# Side-chain swaps in a minibinder against a Vibrionaceae CENP-V/GFA protein

A loop methionine, surrounded by aromatic and aliphatic side chains, marked the site on this CENP-V/GFA domain-containing protein from Vibrionaceae where an 88-residue minibinder was modelled. All structures and outcomes described here came from computation, not measurement.

Target sequence: MPKQAAKQDTEPYYGQCQCGAVKFCITPPTSFCSHCHCYYCQQSHGAAFVTWVGSYEDKVDIQVSTNAKVQWYQSSEFSQRGFCSNCGSRMFFKSSMCLGELHVARALIAGDIDRQPEQHDFYDQNPKWSIAKDHLPAVMTTDEALARYKQIPNGK

Starting binder: MKAEFELLGYRVVLHVLGVEFKSREEVEEFLRQFKEQLADAIREQKRMGVRRYFFDVRARFGGRDYLFMVNAHLDEETNEFRVVAIKV

Modelled complex:
């Protein structure tokens, strides 16, 4: 039986897509939790930002019902985004920039986990109609190469 | 390429992707330039109080200029930096 909410316990954290066809469990500890405001996260999730939980491919076990799959979209040269083929829930992210890591959308994880959000990433890309009011550090995209790879696909 | 070194009191594990180094001289030239820029980035990262930081690195070796996208992640359990650099 899975246990949730215990910050120091070694039991997995469980979650699923909206329809339940894709289920997962995460072996603690998680590696980070942050709010990503980049344009790709906004577009892929239809949201002002996505809260990601960092883990590793070998620590996230994914179980999929018959007739469903995790479908992967190559969202950039370096990154892929995983979603449920049945209901479309945007669930996972992996990237060459984060070797061996598998990031899981926090909203899909049931109960409490071993960390809270720690920072805002790419906050310069945050939409004006959604303003964070917390005190977490806000990291900006100031560098040329990073800005180039995080821009809206039909914009510059 | 993988490299491990000490910088600013931290152990750093670096993975460099997207480029083939043709000699140890090229690796040494890259690392000298990379460590300088990484040290600046780590200082900024610590000033901001964040554990993950993305920045660019520029390096010249083998008679050519290169640009890398870099992610530096401070692993709280080991107090080490995991760093990935990808040539763009």

That methionine, target M97, lay against the binder's third, fourth and fifth strands. Nearby were a target helix bearing E144, A145, L146 and Y149, and target strands bearing S31, F32, E101 and Q119. Each variant was compared with its parent, the best design up to that point. Swapped residues always belong to the binder.

## F54→Y, H73→F and E77→S

These swaps were together predicted to be beneficial. In strand 3, Y54 kept the phenylalanine's contacts with target M97, F122 and L146. In strand 4, H73 had rested against target S31, whereas F73 also reached F32, plausibly adding aromatic packing. Loop residue 77 gave up a glancing contact with target P29. Elsewhere, binder R52 lost its packing against target F32, and binder R82 its salt bridge to target E101. No swap could be credited alone, and all were carried forward.

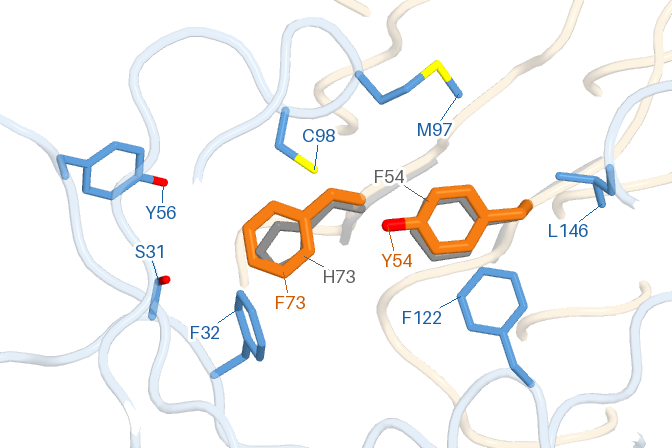
F54→Y and H73→F near target S31, F32, M97, F122 and L146, with old side chains gray, new ones orange and target residues blue. These views use one predicted model apiece and draw its polar contacts as dashes; the discussion ignores those that don't recur across predictions.

## R51→Q and F55→R

This pair was predicted to be strongly deleterious. Loop residue R51 had formed a salt bridge with target E118 and a hydrogen bond to the S31 backbone, despite lying near the like-charged R115. Glutamine retained only the backbone hydrogen bond to target Q119. In strand 3, R55 lost the phenylalanine's faint contacts with target D143 and L146. Losing the salt bridge may have contributed, and the parent was kept.

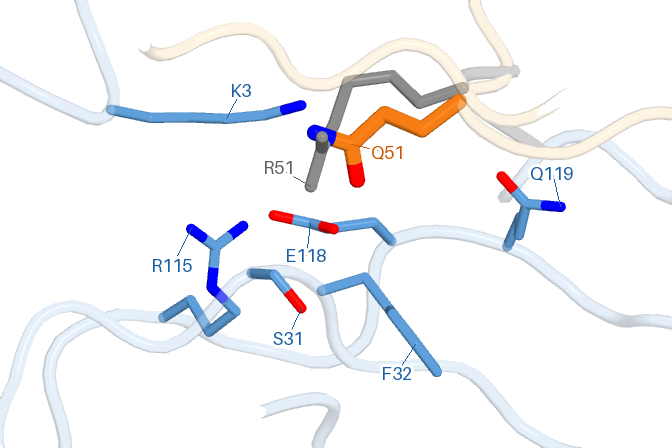
R51→Q beside target S31, R115, E118 and Q119.

## R52→Y and M69→I

The prediction was again strongly deleterious, and the binder could not be placed reliably. In the parent, R52 of strand 3 had paired with target E101 and made a backbone hydrogen bond to Q119. M69 of strand 4 had nestled among target F78, M97, A145 and Y149. Tyrosine lacks the charge and isoleucine is shorter and branched, so either could have been responsible.

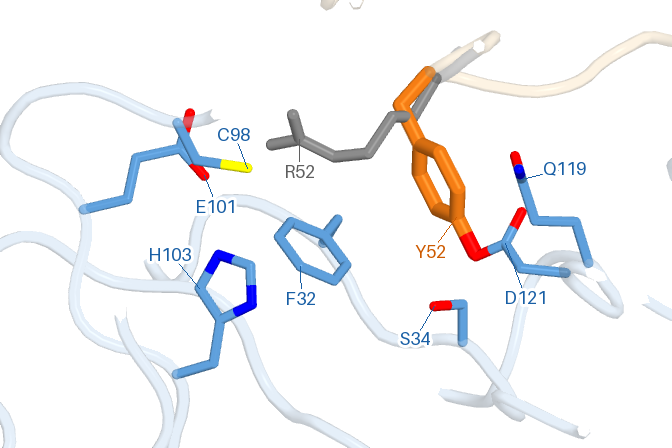
R52→Y laid onto the parent's pose, near target F32, E101 and Q119.

## R51→E, R52→K and L67→V

Combined, these swaps were predicted to be highly deleterious, leaving no dependable model of the complex. E51 reversed the charge that had paired with target E118. K52 stayed positive but lacked the guanidinium group that had met target E101, and V67 shortened a strand 4 contact with target A145. Repulsion from E118 was one possible cause.

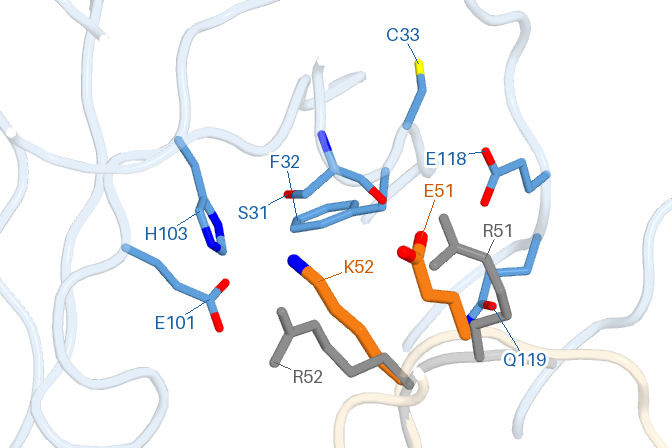
R52→K and R51→E laid onto the parent's pose, near target E101, E118 and Q119.

## M69→E and R82→I

A strongly deleterious effect was predicted, with the binder's position unresolved. M69→E put a carboxylate where methionine had met the largely nonpolar patch around target M97, probably an expensive place to shed water. R82→I, in strand 5, replaced a side chain that had leaned on target Y56.

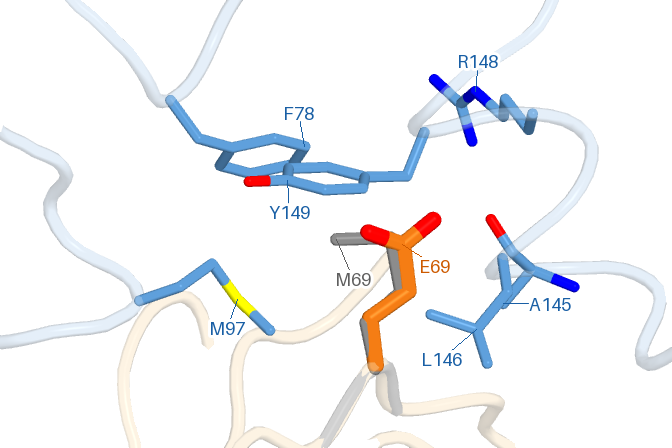
M69→E laid onto the parent's pose, near target F78, M97, A145 and Y149.

## M69→E and F73→L

This variant was predicted to be deleterious, though less severely. E69 still touched target M97 and A145 and formed a salt bridge with R148, but lost F78 and Y149. L73 only grazed target S31 and F32, where phenylalanine had sat firmly. Binder Y54 also lost contact with target M97. The new ion pair apparently did not repay the lost packing, and the parent was retained.

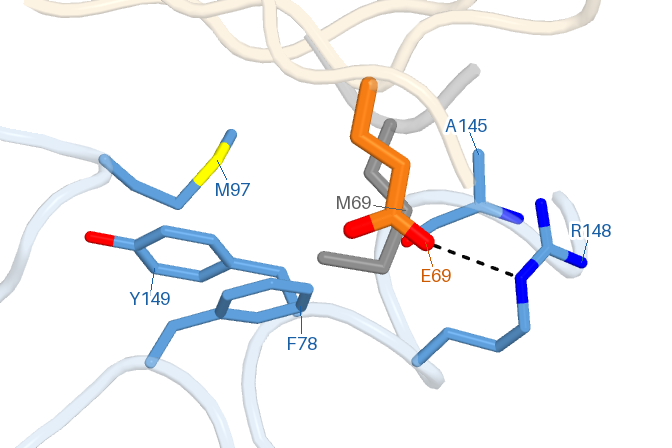
M69→E beside target F78, M97, A145, R148 and Y149.

## L67→M and K87→E

The pair was predicted to be beneficial and was carried forward. M67 lay against target A145, as leucine had, while position 87 in strand 5 made no lasting contact with either side chain. Binder Y54 gained target Y149, and binder D56 lost a hydrogen bond to the target A145 backbone. A subtle repacking against the helix was possible, but the contacts did not clearly explain the gain.

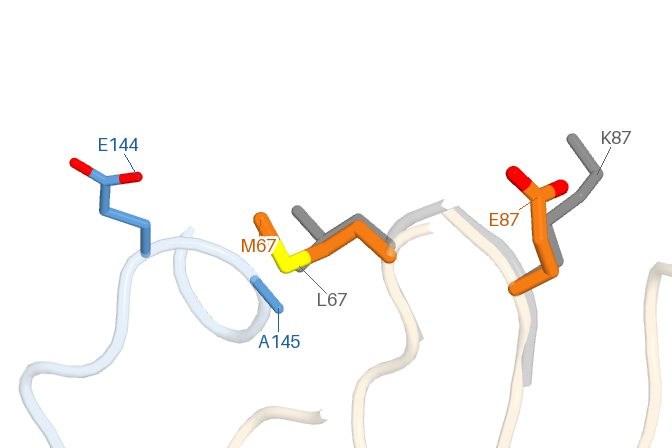
L67→M and K87→E, with target E144 and A145.

## Q45→M and E76→T

These swaps were also predicted to be beneficial, and the variant became the parent. Position 45, in the first helix, had no persistent target contact before or after. T76 gave up the loop glutamate's salt bridge with target R115, and binder N71 lost its hydrogen bond to the target M97 backbone. Both interactions therefore seemed dispensable, but the contacts left the improvement unexplained.

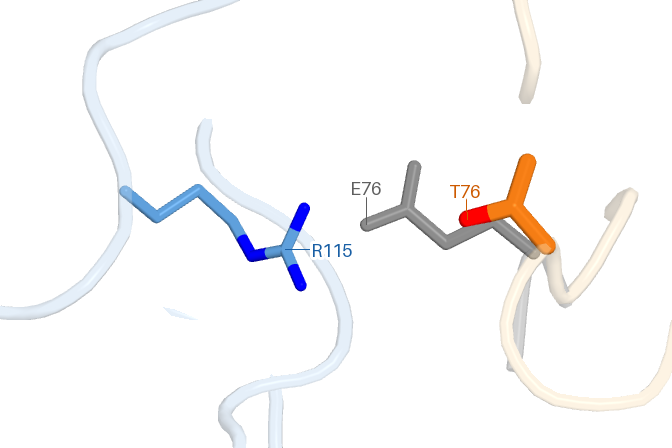
E76→T beside target R115.

## Y54→L, V70→I and D75→V

The set was predicted to be markedly deleterious. Y54 had spanned target M97, F122, L146 and Y149, whereas leucine reached only F122. In strand 4, I70 brushed target M97 just as valine had, and V75 lost the aspartate's hydrogen bond to target Y56. An underfilled hydrophobic patch was a likely contributor, although the lost hydrogen bond could also have mattered.

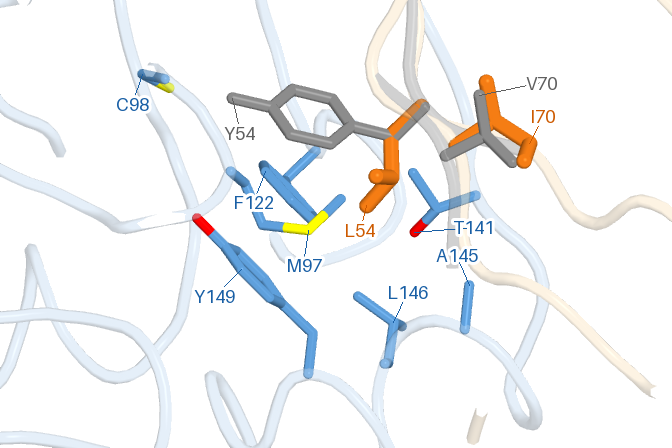
Y54→L and V70→I near target M97, F122, L146 and Y149.

## R52→V and R58→K

No trustworthy complex emerged for this pair, which was predicted to be strongly deleterious. In this parent, R52 both lay against target F32 and paired with E101, and a short, uncharged valine was ill suited to replace it. In strand 3, K58 preserved the charge that had engaged target E144, making position 52 the likelier cause.

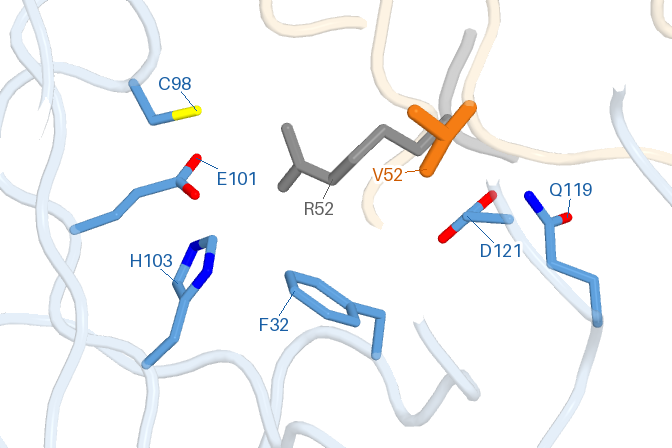
R52→V laid onto the parent's pose, near target F32, E101 and Q119.

## Y54→L, D56→E and R82→E

This combination was predicted to be highly deleterious. L54 touched target F122 and L146 but again missed M97 and Y149. Binder D56, in strand 3, had hydrogen-bonded with target D143 and E144 at the start of the helix, whereas E56 kept only the packing against A145. E82 lost a marginal contact with target Y56. Both variants containing L54 thus suggested a need for a larger, aromatic side chain.

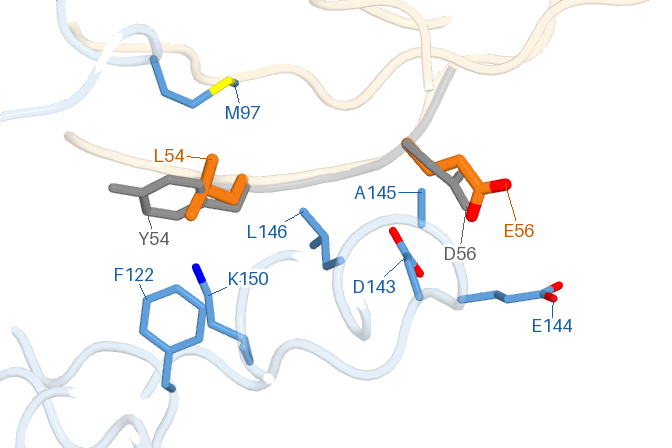
Y54→L and D56→E near target M97, F122, D143, E144, A145 and L146.

## F55→Y, D56→S and R82→A

Here the swaps were predicted to be neutral, and they were not adopted. Y55 skimmed target D143 and L146 much as phenylalanine had, and A82 made no lasting contact. S56 lost the aspartate's contacts with target E144 and A145, but hydrogen-bonded to D143 without placing a negative charge beside it. These effects may have offset each other. Neither D56 nor R82 appeared essential to this binder.

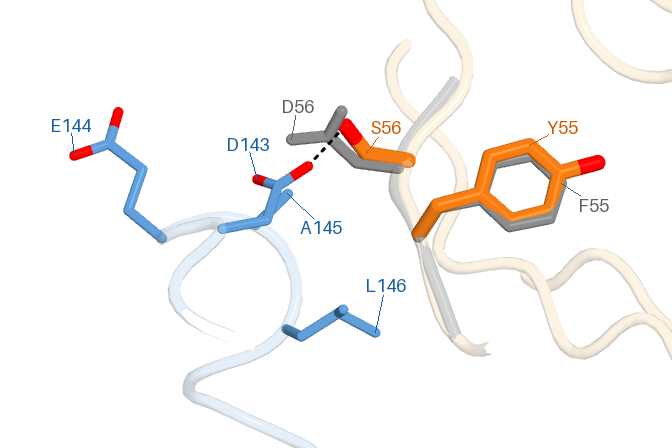
D56→S and F55→Y beside target D143, E144, A145 and L146.

## F68→N and F73→L

A strongly deleterious outcome was predicted. L73 kept target F32 but lost S31. In strand 4, F68 had only skirted target A145, and asparagine made no stable contact. Such modest interface changes did not readily explain so large a drop. Replacing a bulky hydrophobic residue at position 68 may have disturbed the binder's own fold.

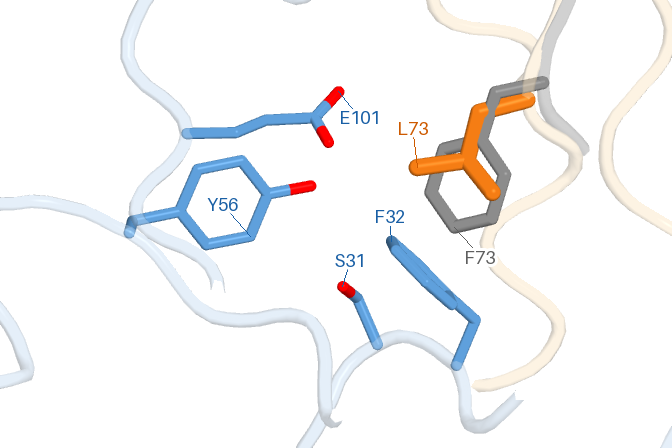
F73→L near target S31, F32, Y56 and E101.

## R52→S and R82→S

These swaps were predicted to be severely deleterious, and no reliable binding mode was found. Serine could supply neither R52's reach to target F32 nor its charge for E101. R82 had scarcely met target Y56 and had been replaced in the neutral variant, which pointed to position 52 as the more probable cause.

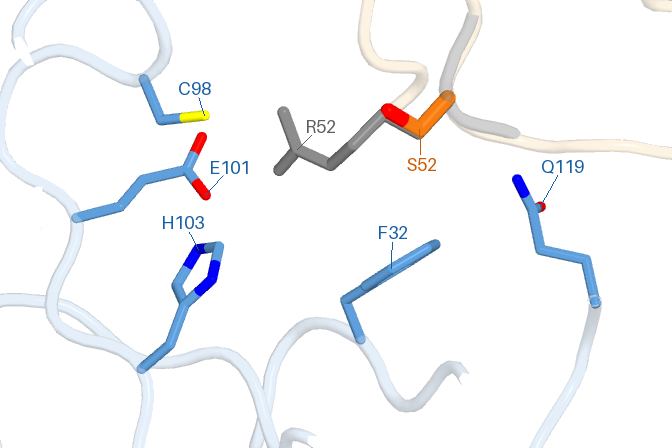
R52→S laid onto the parent's pose, near target F32, E101 and Q119.

## Y53→R and F73→L

This pair was predicted to be deleterious. In strand 3, arginine lost the tyrosine's packing against target V139, while L73 again held target F32 without S31. Binder R51 also lost its hydrogen bond to the target S31 backbone, and binder Y54 its contact with target Y149. Reduced aromatic coverage was a plausible cause, and the parent remained in place.

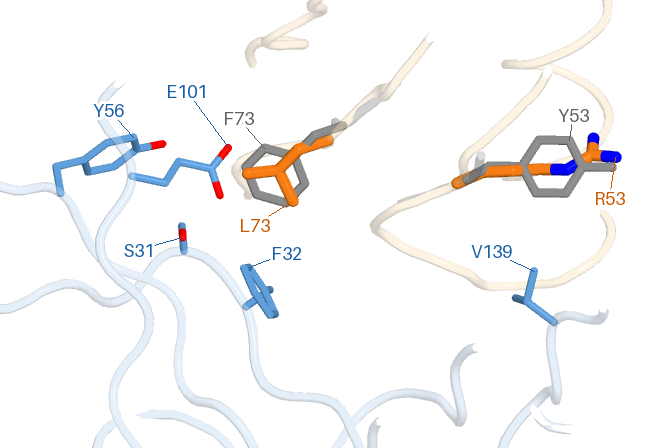
F73→L and Y53→R near target S31, F32 and V139.

## The resulting design and the site's preferences

The best design overall carried Q45→M, F54→Y, L67→M, H73→F, E76→T, E77→S and K87→E. It was predicted to be a large improvement on the starting binder, with a confidently modelled interface.

Final binder: MKAEFELLGYRVVLHVLGVEFKSREEVEEFLRQFKEQLADAIREMKRMGVRRYYFDVRARFGGRDYMFMVNAFLDTSTNEFRVVAIEV

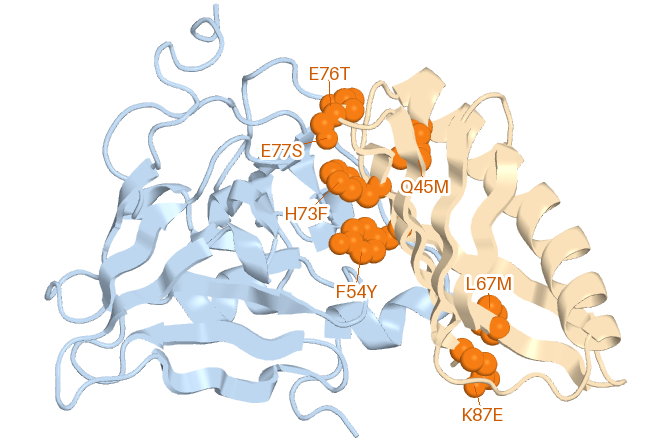
The final complex, with the target pale blue, the binder pale orange and side chains that differ from the start as orange spheres.

Because swaps always came in groups, preferences at single positions remained inferences. The predictions favored broad hydrophobic coverage around target M97, with an aromatic ring at binder position 54 and methionine at 69, supported by the untested V84 and I86. They also favored phenylalanine at 73 against target S31 and F32, and more tentatively tyrosine at 53 against target V139.

Among polar contacts, the predictions favored arginine at binder positions 51 and 52, facing target E118 and E101. Every variant that replaced R52, even with lysine, lacked a reliable placement. Position 56 appeared to accept a short hydrogen-bonding side chain, either aspartate or serine, beside target D143, and position 82 did not seem to need arginine. The changes to avoid, on these predictions, were removing either arginine at 51 or 52, shrinking the rings at 54 or 73 to leucine, and introducing an acid at 69.